A binder for this site had to cover exposed greasy side chains while also accommodating acidic residues and the polar backbone of nearby loops and strands. The surface belongs to a gamma-glutamylcyclotransferase AIG2-like domain-containing protein from Bacillales. All the structures and binding outcomes here were computed predictions, and none was measured in an experiment.

Target sequence: MVTLRVFVYGSLLPGQYNHGIAEPYIRSIVPGSVPGRLVEVTGQQYPALVRDEASARRQAVVRGCWLEVGFEGLAAMDALEDYCGIEESNDYIRVWTNDAFQAGLSGWVYLWESDRDCPPVLTDYWPEHRNQNKRG

Starting binder, 73 residues: QERREMKLVLQAILKDFDSKIFKKFADKKAAVDFSDDDSARESIKEFIRALLSDPDISENARIMLEQVLEQLQ

In silico complex, binder last:
């Protein structure tokens, strides 16, 4: 079995509403963090991880989970994120990245390279942001 | 089972490639053989090695290819 690691930080997280899309293909889950900052995608209930000059200047990190999956899991997540290929018009791109703090822990993440004028998420953890908005 | 996995591997790899590279390696891609598990595994490894010989592939593509090849050894 060939496996990859994918960092998830939004609706695919354990306890979030799209986790079930990846769940059949998950071999392991490890909490982690990656460089970047979160924005709330306008009109949607999910975030985007943004890597731009602001995130680099602030040395921002986002908390989430590393999912170890086979290629069926990668295909399911590509479909969810509407990643169609390097030459296609994509919403998210998929790039290689290292965990911000855990040496030797690396894999793939879906992200944007601009905030697309979306409102910033003021926390580093999407479920915390959702809980705060749910109450107020 | 393994040949189904190799089809998915091929699809994922091809997503990360410029279409110009597909033309360059069209014969190697056409040689990928899904007749059985052993043929699929070995022909995918050969295709990956051919792709890795090209200096023009993206870093993301190179990393994915190296990860897959290492696990197929």
């Amino acid at each position: 079995m060939v496996t990859l690691r994918v960092f998830v930080y939004g609706s695919l997280l354990p306890g979030q509403y799209n986790h079930g899309i990846a769940e059949p293909y998950i071999r392991s889950i490890v909490p982690g963090s990656v460089p970047g900052r979160l924005v709330e995608v306008t009109g949607q209930q999910y975030p985007a991880l943004v890597r731009d000059e602001a995130s680099a200047r602030r040395q921002a990190v986002v908390r989430g989970c590393w999912l170890e999956v086979g290629f069926e899991g990668l295909a399911a997540m590509d479909a969810l994120e509407d990643y169609c290929g390097i030459e296609e018009s994509n919403d998210y791109i998929r790039v290689w990245t290292n965990d911000a703090f855990q040496a030797g822990l690396s894999g793939w993440v879906y992200l944007w390279e601009s905030d697309r004028d979306c409102p910033p998420v003021l926390t580093d953890y999407w479920p915390e942001h959702r809980n705060q908005n749910k109450r107020g | 089972q393994e040949r189904r996995e190799m089809k998915l591997v091929l699809q994922a790899i091809l997503k990360d490639f410029d279409s110009k590279i597909f033309k360059k390696f069209a014969d190697k891609k056409a040689a990928v053989d899904f007749s059985d598990d052993d043929s699929a595994r070995e022909s995918i490894k050969e295709f990956i090695r051919a792709l890795l010989s090209d200096p023009d592939i993206s870093e993301n593509a190179r990393i994915m290819l190296e990860q897959v090849l290492e696990q197929l050894q």

The minibinder made most of its contacts through helices 1 and 4. Helix 1 ran from the target's N-terminus past F71 to the loop spanning Y83 to E88, while helix 4 lay against target residues V2, W96 and W108. Each mutant was made from, and compared with, the best design so far, called the incumbent.

## Mutant 1: M6Y, K15N, Q67V

Together, M6Y, K15N and Q67V were predicted to impair binding. In helix 1, K15 had formed a salt bridge with target D78 and a backbone hydrogen bond with target I86. The shorter, neutral asparagine kept neither. Binder Y6 picked up target M1, and V67 in helix 4 rested on target W96 as the glutamine had. Losing the lysine was a plausible cause, though it was not tested alone.

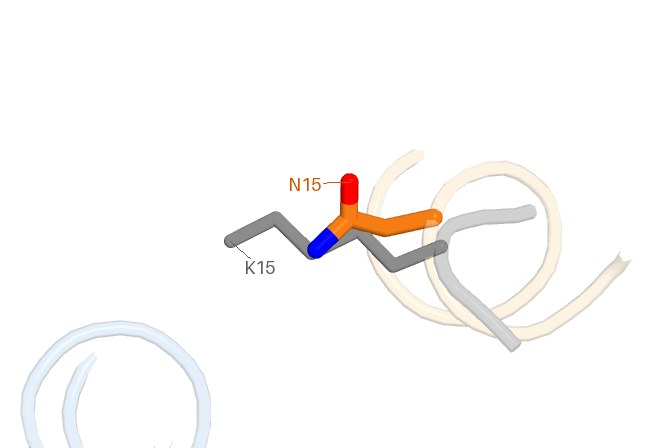
K15N, with the old binder laid onto the new pose, the old side chain gray and the new one orange; target residues, blue in other close-ups, are too distant to appear. In every panel, a dashed line is a polar contact in that particular model; the text goes by what most predictions agree on, which may be fewer bonds.

## Mutant 2: V9K

V9K came out far behind in the prediction. The valine in helix 1 had sat against target F71, whereas lysine found no lasting partner, and binder E5 also lost its hold on target M1 and V2. A long, charged side chain probably could not replace a compact hydrophobic one beside that aromatic ring.

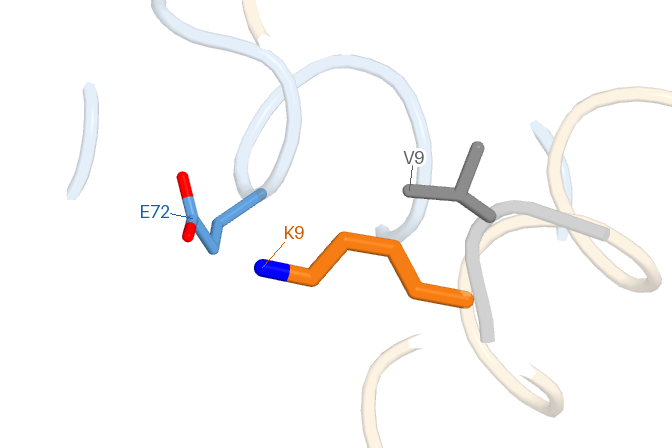
V9K near target E72, with the old binder laid onto the new pose.

## Mutant 3: E5L, D18M, Q71M

The combination of E5L, D18M and Q71M was expected to reduce affinity sharply. Binder E5 and Q71 had hydrogen-bonded to the backbone of target V2 and T3, respectively, and both bonds disappeared. L5 only grazed target E72, M71 lay against target V2 and F71, and M18 stayed beside target E87. Greasier side chains apparently did not make up for the polar attachments at the target's N-terminus.

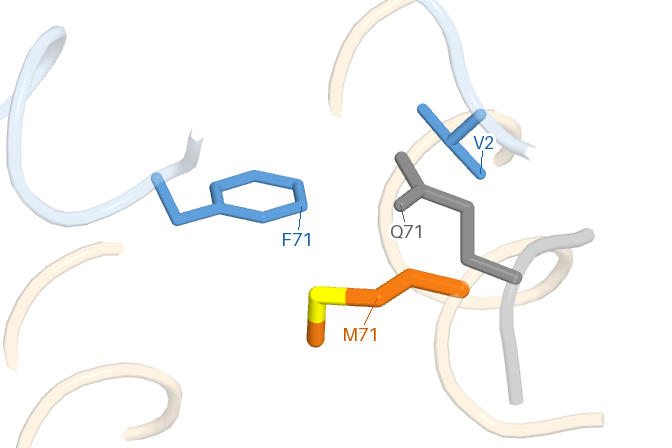
Q71M with target V2 and F71, the old binder superimposed on the new pose.

## Mutant 4: D18T, S19K

D18T and S19K were jointly predicted to improve binding. D18, in the loop after helix 1, had held a negative charge close to target E87, and threonine kept the contact without that charge. K19, in helix 2, preserved the backbone hydrogen bond to E87 but gave up the serine's other bond to it. Elsewhere, binder N60 lost its hydrogen bond to the backbone of target W96.

A better charge match with the acidic loop was the likely benefit, although neither substitution could be credited alone. Both were carried forward.

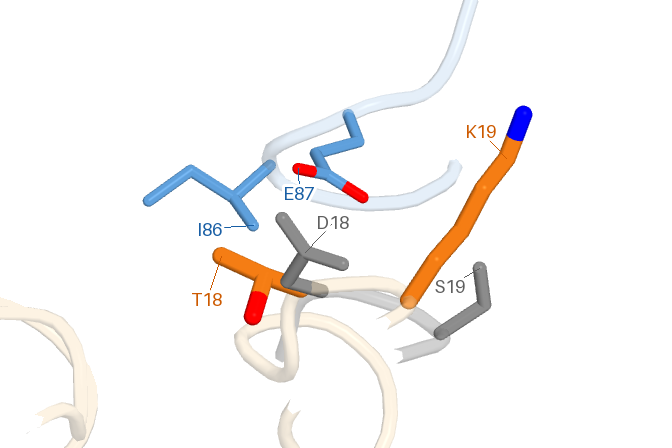
D18T and S19K beside target I86 and E87.

## Mutant 5: E46D

E46D was expected to hurt. Neither acid made a stable contact with the target from this position in helix 3. Binder K15 regained its contact with target G85, and N60 its bond to target W96, so the contacts did not explain the setback.

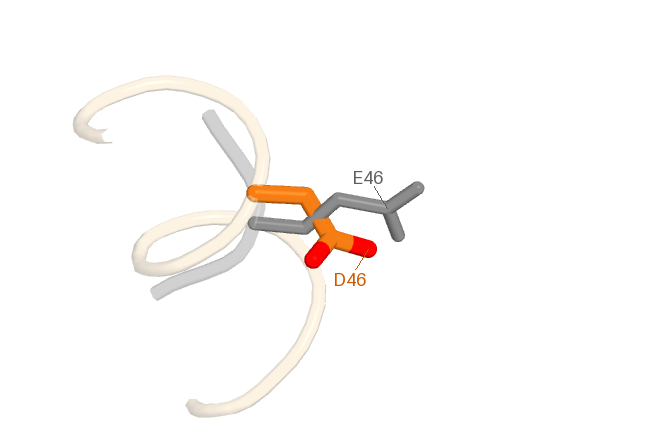
E46D, with no target residue near enough to draw.

## Mutant 6: D16T

The prediction put D16T ahead of the incumbent. At the end of helix 1, aspartate had made a salt bridge with target R94 and a hydrogen bond with target Y83. Threonine exchanged these for packing against target W108, while binder K15 gained a backbone hydrogen bond to Y83 and N60 recovered its bond to the backbone of target W96.

Burying a carboxylate means stripping away its water, a cost that a salt bridge does not always repay. A small neutral residue may therefore have suited this partly aromatic spot better. D16T joined the incumbent.

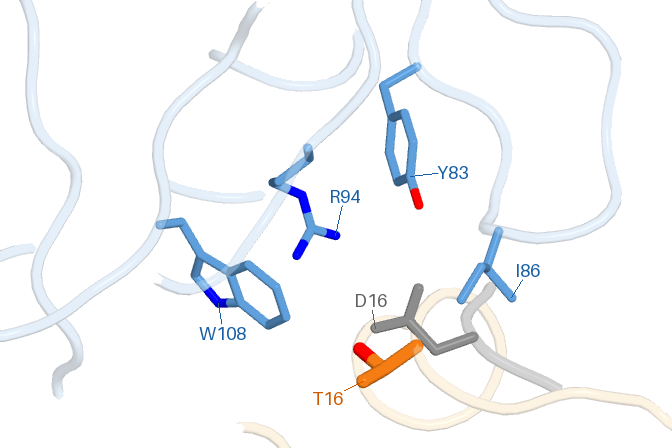
D16T among target Y83, I86, R94 and W108.

## Mutant 7: N60L, I63H

Pairing N60L with I63H was predicted to be strongly deleterious. Both helix 4 positions still touched target W96, and H63 added a hydrogen bond to it. Leucine, however, had no polar group to replace the asparagine's bond to the W96 backbone, and binder M64 and V68 came away from target L4. This mutant alone could not show which substitution was responsible.

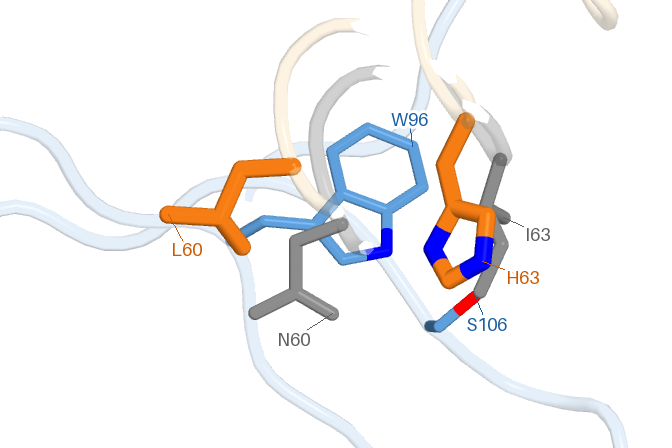
N60L and I63H with target W96 and S106.

## Mutant 8: E5D, T16P, N60H

With E5D, T16P and N60H, the design fell far behind in the prediction. It could not be placed reliably on the target, so there were no new contacts to read. The original residues had engaged target V2, W108 and W96, respectively. Proline might have distorted the end of helix 1, but either of the other changes could also have contributed.

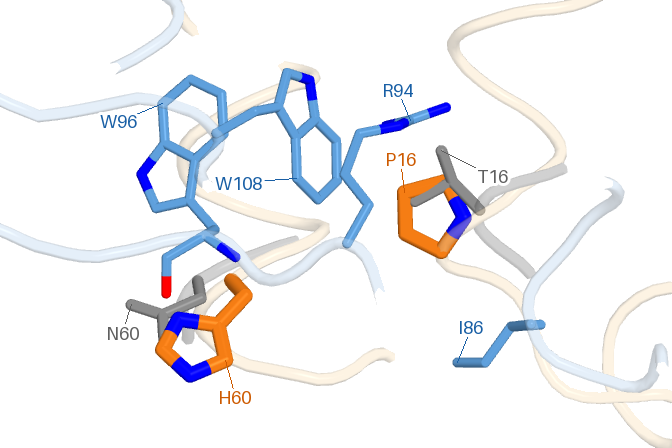
N60H and T16P laid onto the earlier pose, near target I86, R94, W96 and W108.

## Mutant 9: F17L, I63H, Q67S

As a set, F17L, I63H and Q67S were expected to enhance affinity. Loop residue 17 only brushed target I86 before and after, H63 maintained the packing on target W96, and the small S67 largely withdrew from that ring. Binder N60 shifted its packing from target W96 to V95 and W108, and V68 gained contact with target V2.

Helix 4 may have settled more comfortably, though no single substitution was isolated as the cause. All three were kept. Histidine was evidently acceptable at position 63 here, which cast suspicion on N60L in mutant 7.

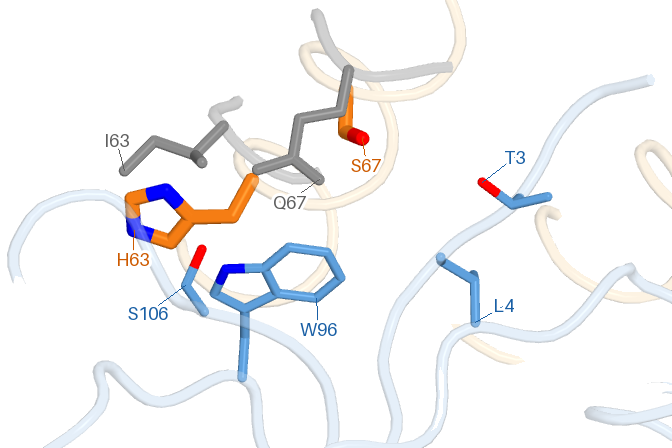
Q67S and I63H alongside target T3, L4, W96 and S106.

## Mutant 10: N60L

On its own, N60L was predicted to impair binding severely, and no dependable pose emerged. The asparagine had nestled against target V95 and W108 while hydrogen-bonding to the backbone of W96. Leucine is similar in size but nonpolar, which suggested that the amide mattered despite its hydrophobic neighbours.

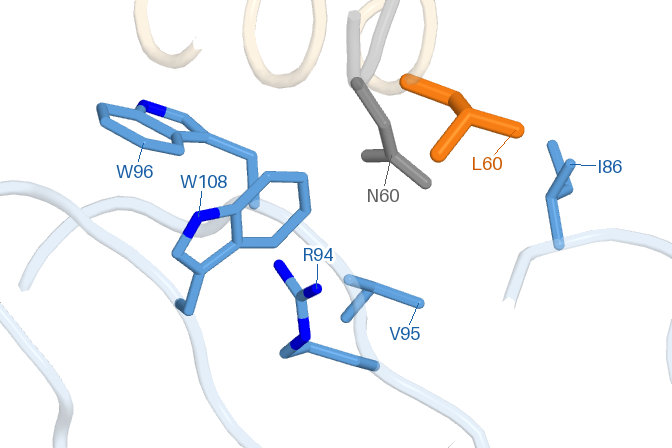
N60L placed on the earlier pose, among target I86, R94, V95, W96 and W108.

## Mutant 11: E46D

Made on the updated incumbent, E46D was predicted to be neutral. Once again, neither side chain engaged the target. The contrast with mutant 5 had no evident explanation in the contacts, and glutamate stayed.

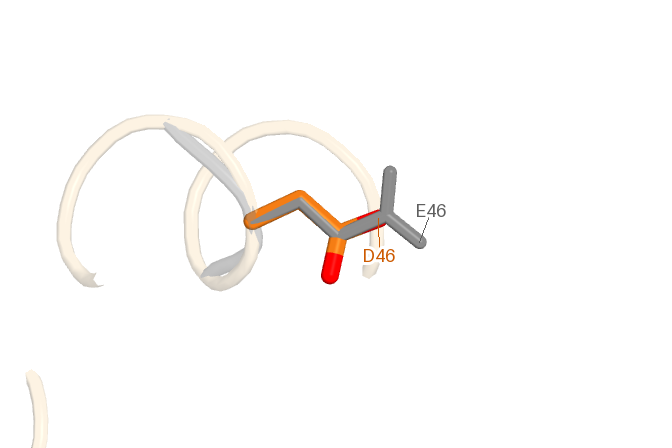
E46D, too far from the target for any of its residues to be shown.

## Mutant 12: E5Y, M64Q, S67W

E5Y, M64Q and S67W came out about level with the incumbent in the prediction. Y5 retained the hydrogen bond to the backbone of target V2 and reached target F71 and E72 as well. Q64 kept the methionine's packing partners and added a hydrogen bond to target W108. W67 spread across target L4, R5 and W96 and bonded to the backbone of T3.

Against these gains, binder R4 lost its salt bridge with target E72, and K15 its contact with target G85. The more extensive interface brought no clear advantage, and the substitutions were not adopted.

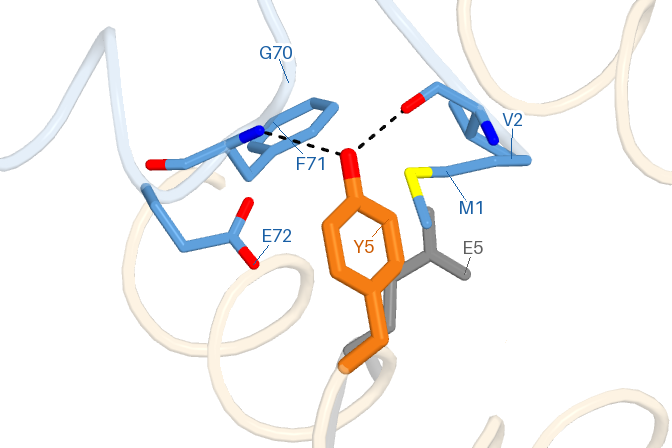
E5Y with target M1, V2, G70, F71 and E72.

## Mutant 13: Q11A

Q11A was expected neither to help nor to hurt. This helix 1 position had no persistent target contact with either residue, so the glutamine's amide seemed dispensable. The incumbent was unchanged.

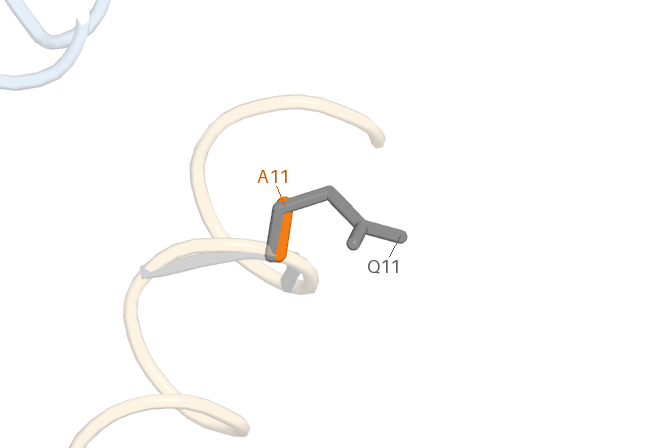
Q11A, with no target residue within drawing range.

## Mutant 14: K19Y, N60W, Q71F

Introducing K19Y, N60W and Q71F was expected to reduce affinity greatly. Y19 kept the backbone hydrogen bond to target E87. W60 touched target I86, V95, W96 and W108 but lacked the bond to the W96 backbone. The binder's new F71 met the target's own F71, abandoning target V2 and T3, and binder E5 also let go of the target's N-terminus. As in mutant 3, hydrophobic contact appeared to be a poor exchange for hydrogen bonds to the target's backbone.

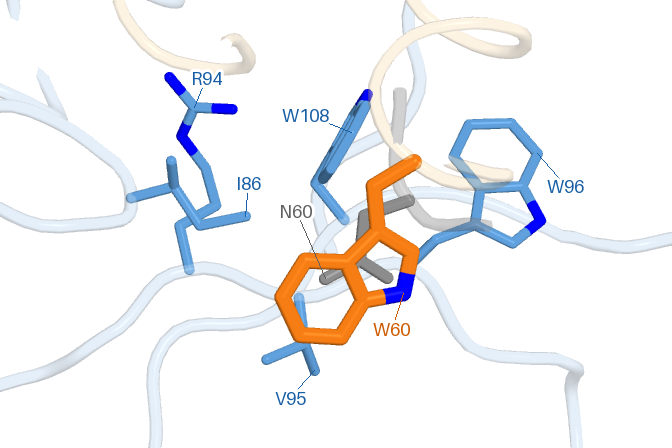
N60W surrounded by target I86, R94, V95, W96 and W108.

## Mutant 15: R4K

R4K left predicted binding essentially unchanged. The arginine, early in helix 1, had formed a salt bridge with target E72, while lysine made no consistent contact. That bridge was probably worth little, as is common for ion pairs exposed to water. Arginine remained.

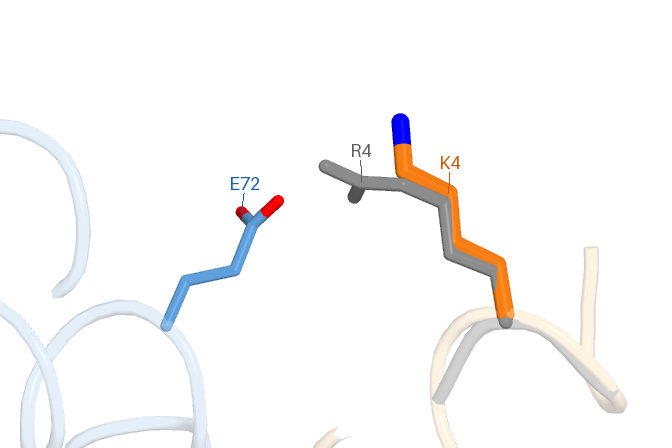
R4K beside target E72.

## Mutant 16: K7R, N60L

K7R with N60L was predicted to be highly deleterious, leaving the binder without a trustworthy pose. K7 in helix 1 had not engaged the target, whereas N60 had bonded to the backbone of target W96. Given mutant 10, N60L was likely enough to explain the result.

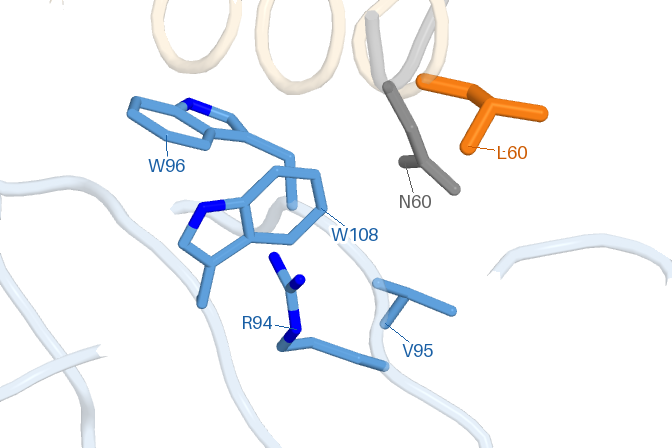
N60L overlaid on the earlier pose, with target R94, V95, W96 and W108.

## Mutant 17: R41I, N60L

The mutant carrying R41I and N60L came out far behind in the prediction. Position 41 in helix 3 had no regular target partner before or after. L60 fitted against target V95, W96 and W108 without the backbone hydrogen bond, and binder M64 moved from target L4 and W96 to F71. Even when leucine found room, its packing seemed unable to replace the asparagine's polar fit.

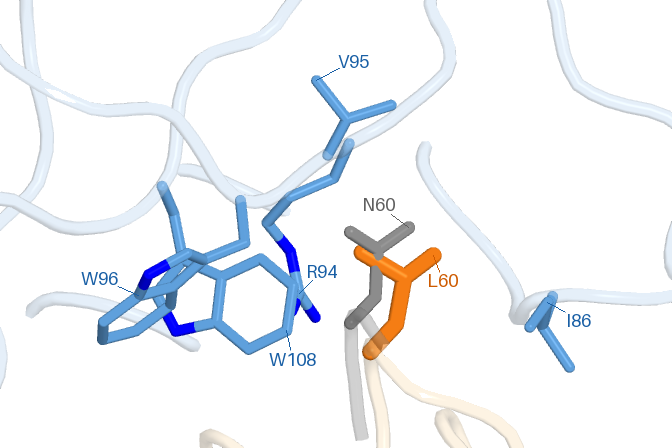
N60L against target I86, R94, V95, W96 and W108.

## Mutant 18: T16K, K19S, M64F

T16K, K19S and M64F were expected to hurt badly, and the resulting pose was too uncertain to interpret. T16 and M64 had both leaned on target W108, so larger side chains may have crowded that area. K19S also removed a positive charge near target E87. These effects could not be separated.

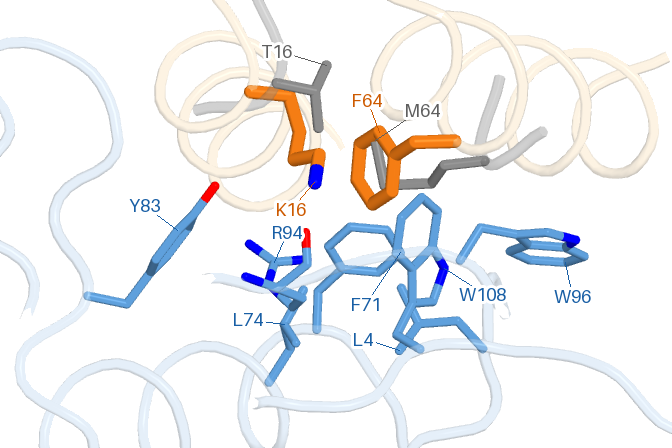
M64F and T16K with target L4, F71, L74, Y83, R94, W96 and W108.

## What this target wants

The best design was mutant 9, which carried D16T, F17L, D18T, S19K, I63H and Q67S. It came out far ahead of the starting binder in the prediction, with a confidently modelled interface.

Final sequence: QERREMKLVLQAILKTLTKKIFKKFADKKAAVDFSDDDSARESIKEFIRALLSDPDISENARHMLESVLEQLQ

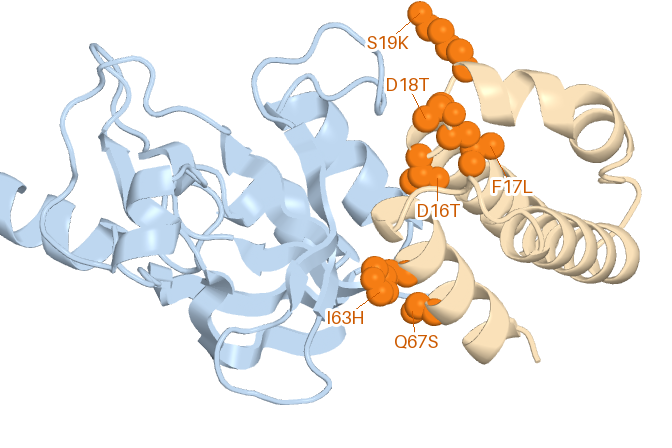
The final complex, with the target pale blue, the binder pale orange and side chains that differ from the start shown as orange spheres.

The predictions favored a hydrophobic centre, with binder V9, A12 and V68 on target F71, and binder M64 against target L4, W96 and W108. Lysine at position 9 was strongly disfavored. At position 16, a small neutral threonine beside target W108 did better than a salt-bridging aspartate.

Around that centre, they favored side chains able to hydrogen-bond to the target's backbone. Binder N60 was the clearest case, since every mutant that replaced it fared far worse. Its bond to target W96 was probably not the whole reason, because mutant 4 improved while losing it. Binder E5 and Q71 appeared to play a similar part at the target's N-terminus, although that evidence came from combined substitutions, and a tyrosine that kept the bond at position 5 was tolerated in one of them.

Near the acidic loop, the favored arrangement paired binder K15 with target D78 and set a neutral T18 and a positive K19 beside target E87. The predictions argued against leaving an acid next to E87, trading backbone hydrogen bonds for hydrophobic bulk, or assuming that more contact makes a better binder.